# Designing an antibody Fv against PTS ascorbate transporter subunit IIB

The target is subunit IIB of the PTS ascorbate transporter from Nocardiopsis gilva, possibly a single domain of it.

Target sequence: MKILAVCGMGIGTSVILTTNISKAAHDLGLDAEIEVADIWTADGAAADADVVMTSGELAAELGDVGVPVAVIDDFLDADEVRARLAAAIGH

Starting Fv: VH: EVQLQQSGPELVQPGASVKISCKTSGYNVTGLYTHWVKQSHGKSLEWIGGIIPSNGVTSYKQSFKDKATLTVDKSSSTAYMELNSLTSEDSAVYYCATNLFAYWGQGTLVTVSA VL: DILLTQSPAILSVSPGERVSFSCRASQSVGKLLHWFQQRINGSPRLLIEYASRLESGIPSRFSGSGSGTDFTLTINSVESEDIADYYCQQIFGDEFTFGSGTKLEIK

Structure prediction before any mutation:
């Protein structure tokens, strides 16, 4: 499955969120491919994704992208990331 | 088990270029950075930059933008760093590391000799 | 650039003592501060992520604290295998930086 991480500017936010997505996918037994996009490229990238993971602010900016969107309140919270991913994919 | 296996030590002439490799195994690298870090003898660690092996997206420390070029071979999960126009100041151990720096390669010694 | 200042440069303690390592950031990095151990001839080893989260497989005698600009790594009872250099790293900014390091010596 393809998981799209939509992050703000800067590499630090990206490495935090993608690390926790990778852990979550592993813990849930998913064969997942993770892609990263910013808000400017997210619409195009979302067309090929099974789920989008992002902040509430960026989710509002994205609007309806045609796939489930998991909204993460705290990117540092690995348990939240796992729970939100599981809910978004129907686990 | 996650492993980062780096290419062996390099002895090179000033003005030459060198290309070192980092192969990751036991880790899904899609969407995740592989980072490069310099450590000169007796000195601290310097982040050089990172590259996402699945798509080639790069981020560089400003001071290394003209010194280092990061590339990938997507099919083999191998990242490369090329250092150009070598001087004695480039003599160091170079490490690769995973996205959040939880796993590191063994280091590659680059020695630039006159 | 976010500058990380580690002090002191060298800590010399007896086995079993508590020791603390200081890292100060030139601007707030929130909790986005990591600690690494590097033994002689070894690669850096992640000890503490996000200021206070102990990495899997690291002995519980290690702990981290702080947020913002002031951070501390503590070993509550130093052992001989703890002889190493210790580095802090910030991942808040657009460029990652490391501190200058603190060398731990055992008397």
């Amino acid at each position: 499955m393809k998981i799209l991480a939509v992050c703000g500017m800067g590499i630090g936010t990206s490495v935090i969120l993608t690390t926790n997505i990778s852990k979550a996918a592993h813990d849930l037994g998913l064969d997942a491919e993770i892609e990263v996009a910013d808000i400017w490229t997210a619409d195009g990238a979302a067309a090929d994704a099974d789920v989008v993971m992002t902040s509430g602010e960026l989710a509002a900016e994205l609007g309806d992208v045609g796939v489930p969107v998991a909204v993460i309140d705290d990117f540092l919270d690995a348990d939240e990331v796992r729970a939100r991913l599981a809910a978004a994919i129907g686990h | 088990e996650v492993q980062l296996q780096q290419s062996g030590p390099e002895l090179v002439q000033p003005g030459a270029s060198v290309k070192i490799s980092c192969k990751t195994s036991g880790y899904n690298v899609t969407g995740l950075y592989t980072h490069w870090v310099k450590q000169s003898h007796g000195k601290s660690l310097e982040w050089i930059g990172g590259i996402i092996p699945s798509n080639g997206v790069t981020s560089y420390k400003q001071s290394f933008k003209d010194k280092a070029t990061l590339t990938v071979d997507k099919s083999s999960s191998t990242a490369y760093m090329e250092l150009n126009s070598l001087t004695s100041e480039d003599s160091a151990v170079y490490y690769c590391a995973t996205n959040l720096f939880a796993y590191w390669g063994q280091g590659t010694l680059v020695t630039v000799s006159a | 650039d976010i500058l990380l200042t580690q002090s002191p440069a060298i800590l010399s303690v007896s086995p079993g003592e508590r020791v603390s390592f200081s890292c100060r950031a030139s601007q707030s990095v929130g909790k986005l501060l990591h600690w690494f151990q590097q033994r002689i001839n070894g690669s850096p080893r992640l000890l503490i992520e996000y200021a206070s989260r102990l990495e899997s497989g690291i002995p519980s005698r290690f702990s981290g604290s702080g947020s913002g600009t002031d951070f501390t790594l503590t070993i509550n009872s130093v052992e001989s295998e703890d002889i190493a250099d210790y580095y802090c790293q910030q991942i808040f900014g657009d460029e990652f930086t490391f501190g200058s390091g603190t060398k731990l010596e055992i008397k």

The site spans a target helix from Ile11 to Ser22, a strand from Glu33 to Val36, and the loop residues Gly10 and Leu76. Binder residues are marked HC (heavy chain) or LC (light chain), numbered sequentially along each chain. All structures and outcomes here are model predictions, untested by experiment. Each mutant is compared with the parent sequence, the best design up to that point.

## LC Tyr50Phe and LC Arg53Asn

With LC Tyr50Phe and Arg53Asn in place, predicted binding is weaker than for the parent sequence. In CDR-L2, Phe50 keeps the tyrosine's packing against target Ile16 and Leu76, but the shorter Asn53 loses the arginine's hydrogen bond to the Leu76 backbone. LC Ile91 also leaves target Ile16. Either swap could be responsible, and neither is kept.

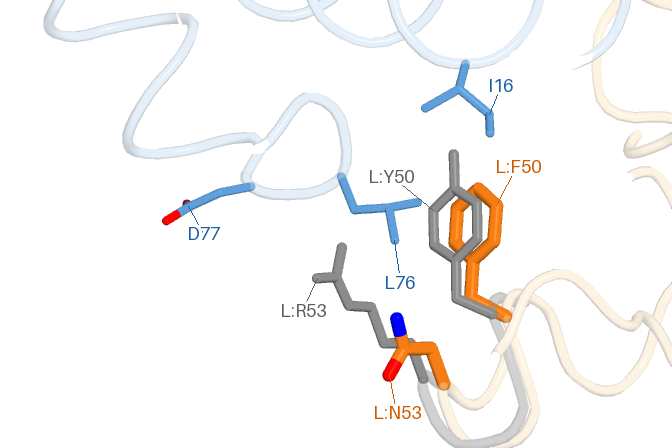
LC Tyr50Phe and Arg53Asn near target Ile16, Leu76 and Asp77, with old side chains gray, new ones orange and target residues blue. Only one of the repeated predictions is pictured each time, with dashes for its possible hydrogen bonds; the discussion ignores those that don't recur across predictions.

## HC Leu100Asn

HC Leu100Asn is predicted to be roughly binding-neutral. This CDR-H3 position rests against target Thr19 with either side chain, suggesting that the contact need not be hydrophobic. The parent sequence stays.

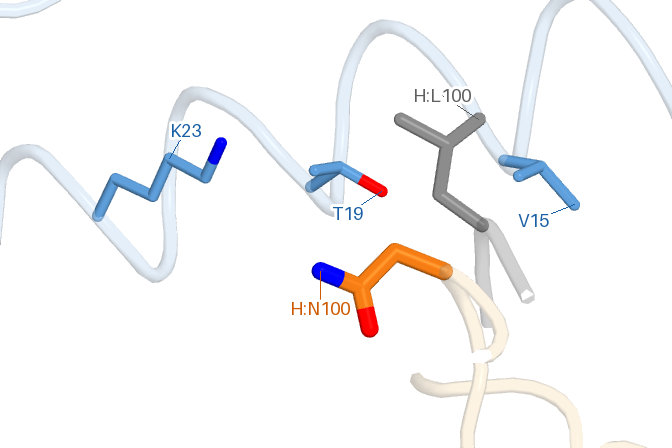
HC Leu100Asn beside target Val15, Thr19 and Lys23.

## HC Ile52Leu and HC Ser54Gly

Next come HC Ile52Leu and Ser54Gly. Together they help predicted binding. In CDR-H2, Ile52 only grazes target Val36, whereas Leu52 lies against both Glu35 and Val36. Gly54 brushes the strand, where serine makes no lasting contact.

HC Asn55 now meets target Glu35 and hydrogen-bonds to the Val36 backbone. A closer fit of this loop to the strand seems to outweigh lost backbone hydrogen bonds to target Ile34 and Val15. Both swaps enter the parent sequence.

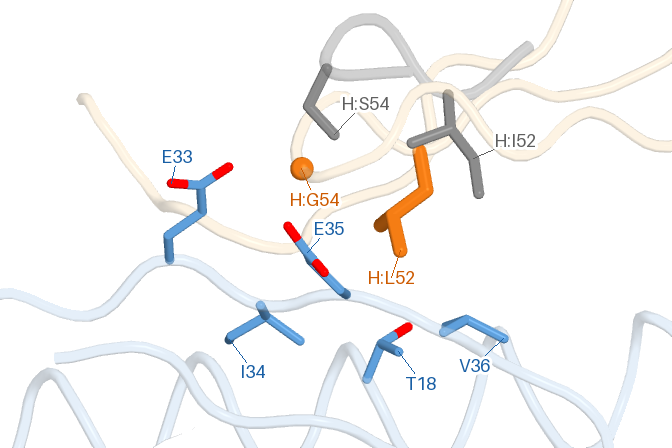
HC Ile52Leu and Ser54Gly with target Thr18 and Glu33 through Val36.

## LC Gly93Glu

By the model's reckoning, the LC Gly93Glu mutant is a much weaker binder than the parent sequence. The CDR-L3 glycine lightly touches target Ile11 and Gly12, while glutamate finds no stable partner. HC Leu52 and Asn55 also lose contact with target Glu35. A large, charged side chain may shift the whole Fv, so Gly93 stays.

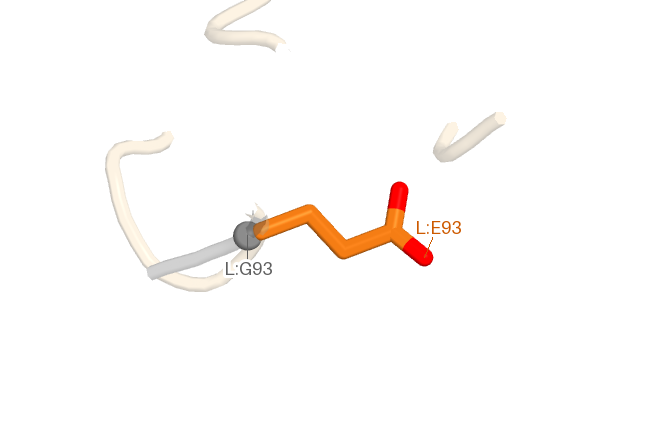
LC Gly93Glu, with no target residue near enough to draw.

## HC Thr30Ser and HC Leu52Asn

Think of HC Thr30Ser with Leu52Asn as a downgrade to predicted binding. In CDR-H1, Ser30 loses the threonine's hydrogen bond to the backbone of target Ala32. The polar Asn52 keeps target Val36 but lets go of Glu35. Both swaps loosen contact around the strand, and the pair is dropped.

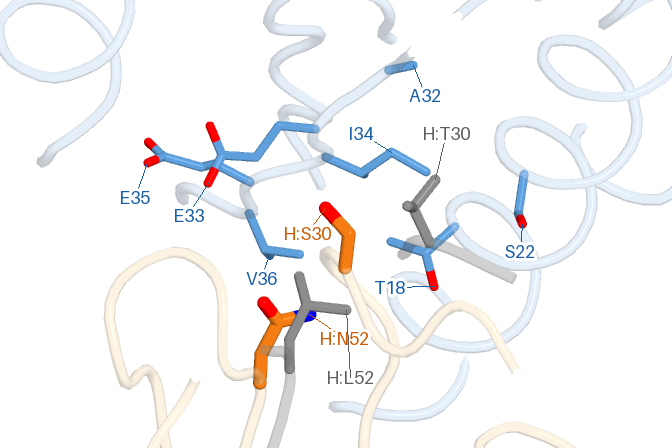
HC Thr30Ser and Leu52Asn with target Thr18, Ser22 and Ala32 through Val36.

## HC Leu52Ile

With HC Leu52Ile in place, modelled binding is far weaker than for the parent sequence. Isoleucine reaches target Val36 but not Glu35. HC Asn55 also loses Glu35, and the salt bridge from framework HC Lys74 to target Glu33 breaks. Leucine and isoleucine are similarly hydrophobic, so shape is the likely difference: isoleucine branches closer to the backbone. Leu52 stays.

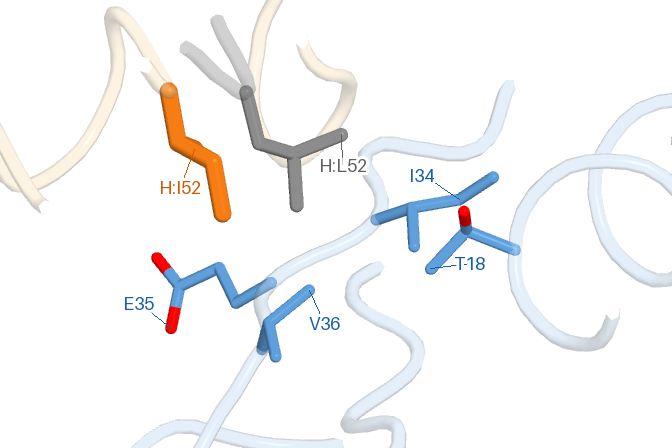
HC Leu52Ile near target Thr18, Ile34, Glu35 and Val36.

## LC Tyr50Asn and LC Asp94Ser

LC Tyr50Asn with Asp94Ser is a large predicted loss for binding. The small Asn50 only skims target Leu76, which the tyrosine ring covers. In CDR-L3, position 94 lightly touches target Gly10 and Ile11 either way. LC Arg53 also ends up near the like-charged target Lys23. Lost packing and repulsion may both contribute, and neither swap is kept.

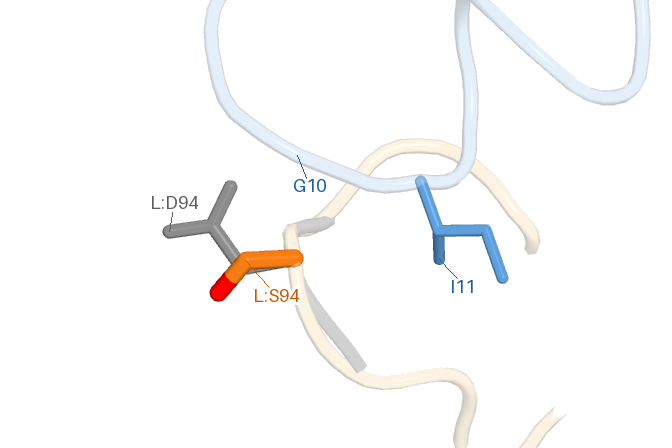
LC Asp94Ser beside target Gly10 and Ile11.

## HC Tyr33Arg and LC Asp94Gly

Now take HC Tyr33Arg and LC Asp94Gly. They badly hurt predicted binding. In the parent sequence, Tyr33 of CDR-H1 sits against target Ile11 and Val15 and hydrogen-bonds to Ser14. The mutant has no reliable pose, so its contacts cannot be read. A charge plausibly suits that hydrophobic patch poorly, though the LC swap may share the blame. Both are discarded.

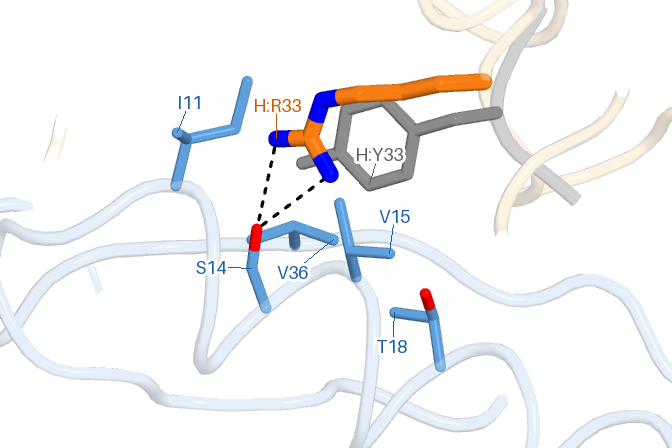
HC Tyr33Arg with target Ile11, Ser14, Val15, Thr18 and Val36.

## HC Gly31Tyr and LC Tyr50Val

The model makes the HC Gly31Tyr, LC Tyr50Val mutant a far weaker binder than the parent sequence. Tyr31 presses against target Glu33 and Ile34, where glycine makes only glancing contact, and Val50 still meets target Leu76. These contacts do not explain the drop. The parent sequence is unchanged.

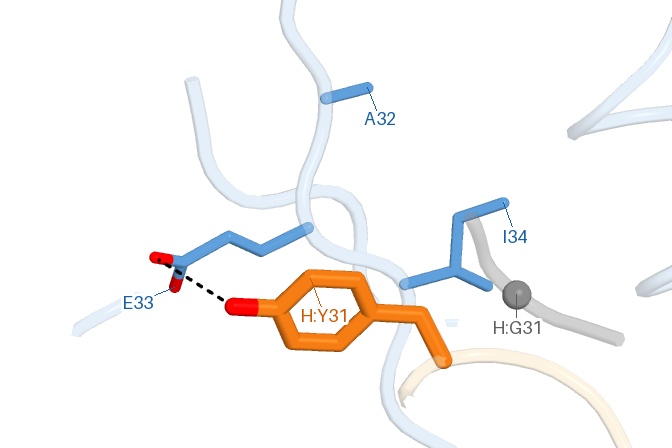
HC Gly31Tyr against target Ala32, Glu33 and Ile34.

## HC Thr30Ser

Think of HC Thr30Ser alone as an upgrade to predicted binding. Serine gives up the hydrogen bond to target Ala32 and has no steady contact of its own. However, HC His35 now meets target Ile11, and HC Asn99 and Leu100 engage Thr19, so releasing this edge may let the Fv settle onto the helix. The result also points to Leu52Asn as the liability in the earlier pair. Ser30 joins the parent sequence.

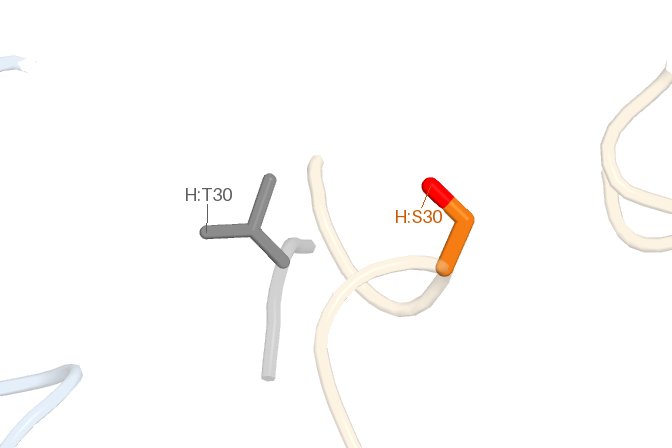
HC Thr30Ser, with the old binder laid onto the new pose and no target residue near enough to draw.

## HC Tyr33Trp and LC Tyr50Asn

With HC Tyr33Trp and LC Tyr50Asn in place, expected binding is far weaker than for the parent sequence. The larger Trp33 keeps target Ile11 and Val15 but loses Ser14, hydrogen-bonding to Thr18 instead. Asn50 loses a faint contact with target Leu76, and the backbone hydrogen bond between LC Asp94 and target Ile11 disappears. The bigger ring may disturb the fit at the start of the helix. Neither swap is kept.

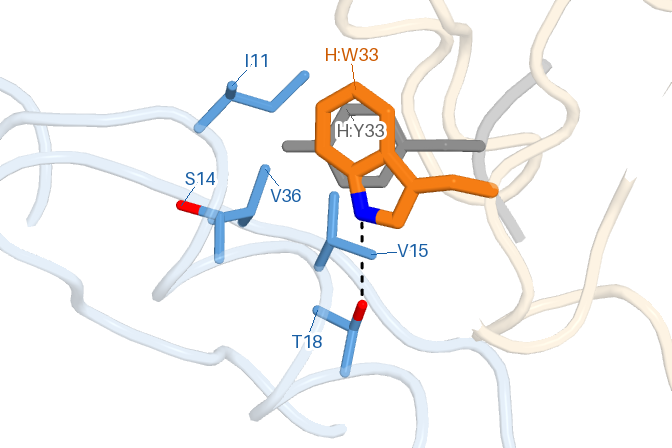
HC Tyr33Trp with target Ile11, Ser14, Val15, Thr18 and Val36.

## HC Tyr33Lys

HC Tyr33Lys is a major loss for computed binding. Tyrosine's contacts with target Ile11, Ser14 and Val15 give way to a complex the model cannot place with confidence. A flexible, charged chain is probably a poor substitute for a flat ring on this largely nonpolar surface. Tyr33 stays.

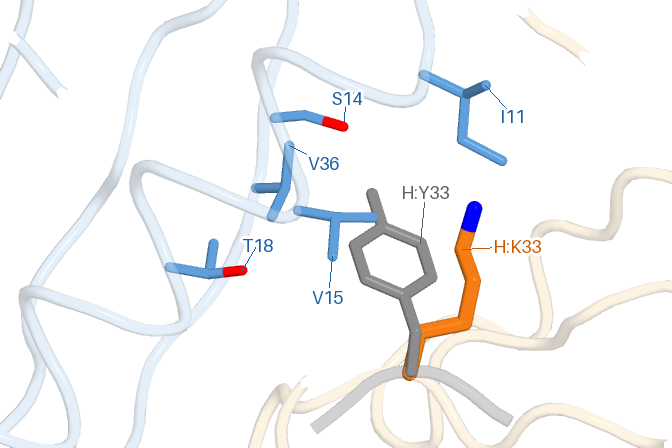
HC Tyr33Lys with target Ile11, Ser14, Val15, Thr18 and Val36.

## HC Tyr33Phe and HC Leu52Met

Consider HC Tyr33Phe with Leu52Met. The pair sharply reduces predicted binding. Phe33 preserves the ring's packing but has no hydroxyl to bond with target Ser14, and Met52 holds Val36 without Glu35. LC Asp94 again loses its backbone bond to target Ile11. The swaps' effects cannot be separated, and both are dropped.

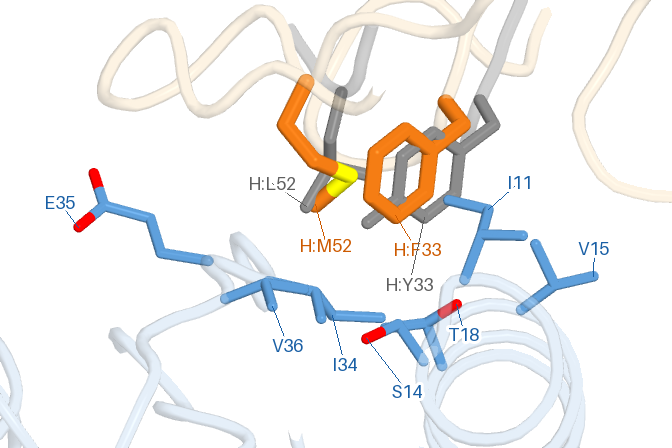
HC Tyr33Phe and Leu52Met with target Ile11, Ser14, Val15, Thr18 and Ile34 through Val36.

## HC Leu52Val

By the model's reckoning, the HC Leu52Val mutant binds much more weakly than the parent sequence. The shorter valine keeps only target Val36, and HC Asn55 loses Glu35 too. HC His35 and LC Asp94 lose their contacts with target Ile11. New hydrogen bonds from CDR-H1 to the backbone of target Ile34 evidently do not compensate. Leu52 stays.

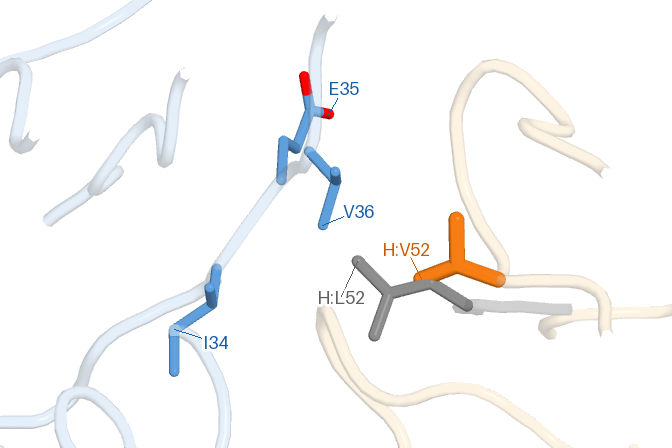
HC Leu52Val beside target Ile34, Glu35 and Val36.

## HC Tyr27Lys and HC Ala102Asp

Think of HC Tyr27Lys with Ala102Asp as an upgrade to predicted binding. Neither position, in CDR-H1 and CDR-H3 respectively, has a lasting target contact before or after, and HC Leu100 loses its contact with target Val15. The contacts leave this gain unexplained. Both swaps are carried forward.

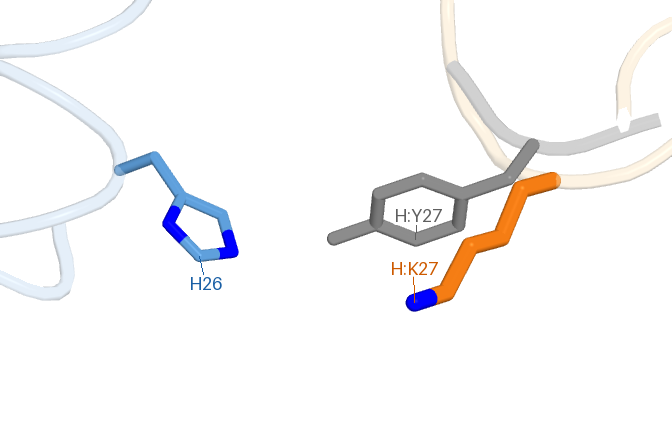
HC Tyr27Lys near target His26.

## The final design

The best design carries HC Tyr27Lys, Thr30Ser, Ile52Leu, Ser54Gly and Ala102Asp, with the LC unchanged. Its interface is confidently modelled, and it is predicted to bind far better than the starting Fv.

Final Fv: VH: EVQLQQSGPELVQPGASVKISCKTSGKNVSGLYTHWVKQSHGKSLEWIGGILPGNGVTSYKQSFKDKATLTVDKSSSTAYMELNSLTSEDSAVYYCATNLFDYWGQGTLVTVSA VL: DILLTQSPAILSVSPGERVSFSCRASQSVGKLLHWFQQRINGSPRLLIEYASRLESGIPSRFSGSGSGTDFTLTINSVESEDIADYYCQQIFGDEFTFGSGTKLEIK

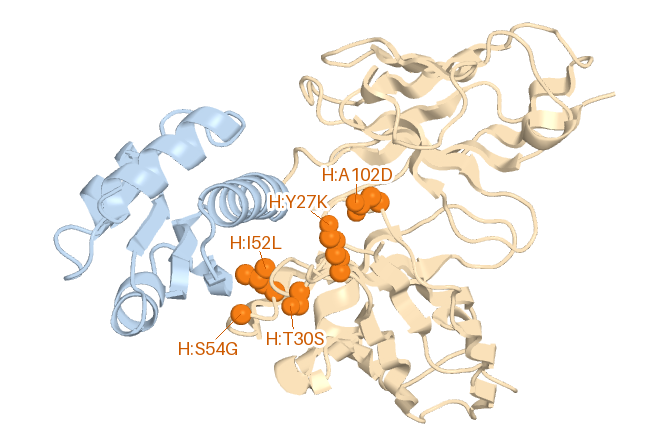
The final complex, with the target pale blue, the binder pale orange and side chains that differ from the start as orange spheres.

## What the target wants from a binder

On the helix, the predictions favor tyrosine at HC 33, with a ring for target Ile11 and Val15 and a hydroxyl for Ser14. HC His35, Trp47 and Ser59 and LC Phe96 also surround Ile11. LC Gly93 and Asp94 make backbone hydrogen bonds to target Gly12 and Ile11, LC Leu32 covers Ile16 and Leu76, and HC Asn99 bonds to Thr19.

On the strand, they favor leucine at HC 52, the only residue tried there that reaches both target Glu35 and Val36. It is accompanied by HC Gly54, the hydrogen-bonding Asn55, and Lys74 opposite target Glu33. At the edge, serine is preferred to threonine at HC 30.

The predictions argue against a positive charge at HC 33, isoleucine or valine at HC 52, and glutamate at LC 93. Every mutant replacing LC Tyr50 also fares worse, though that position is never changed alone.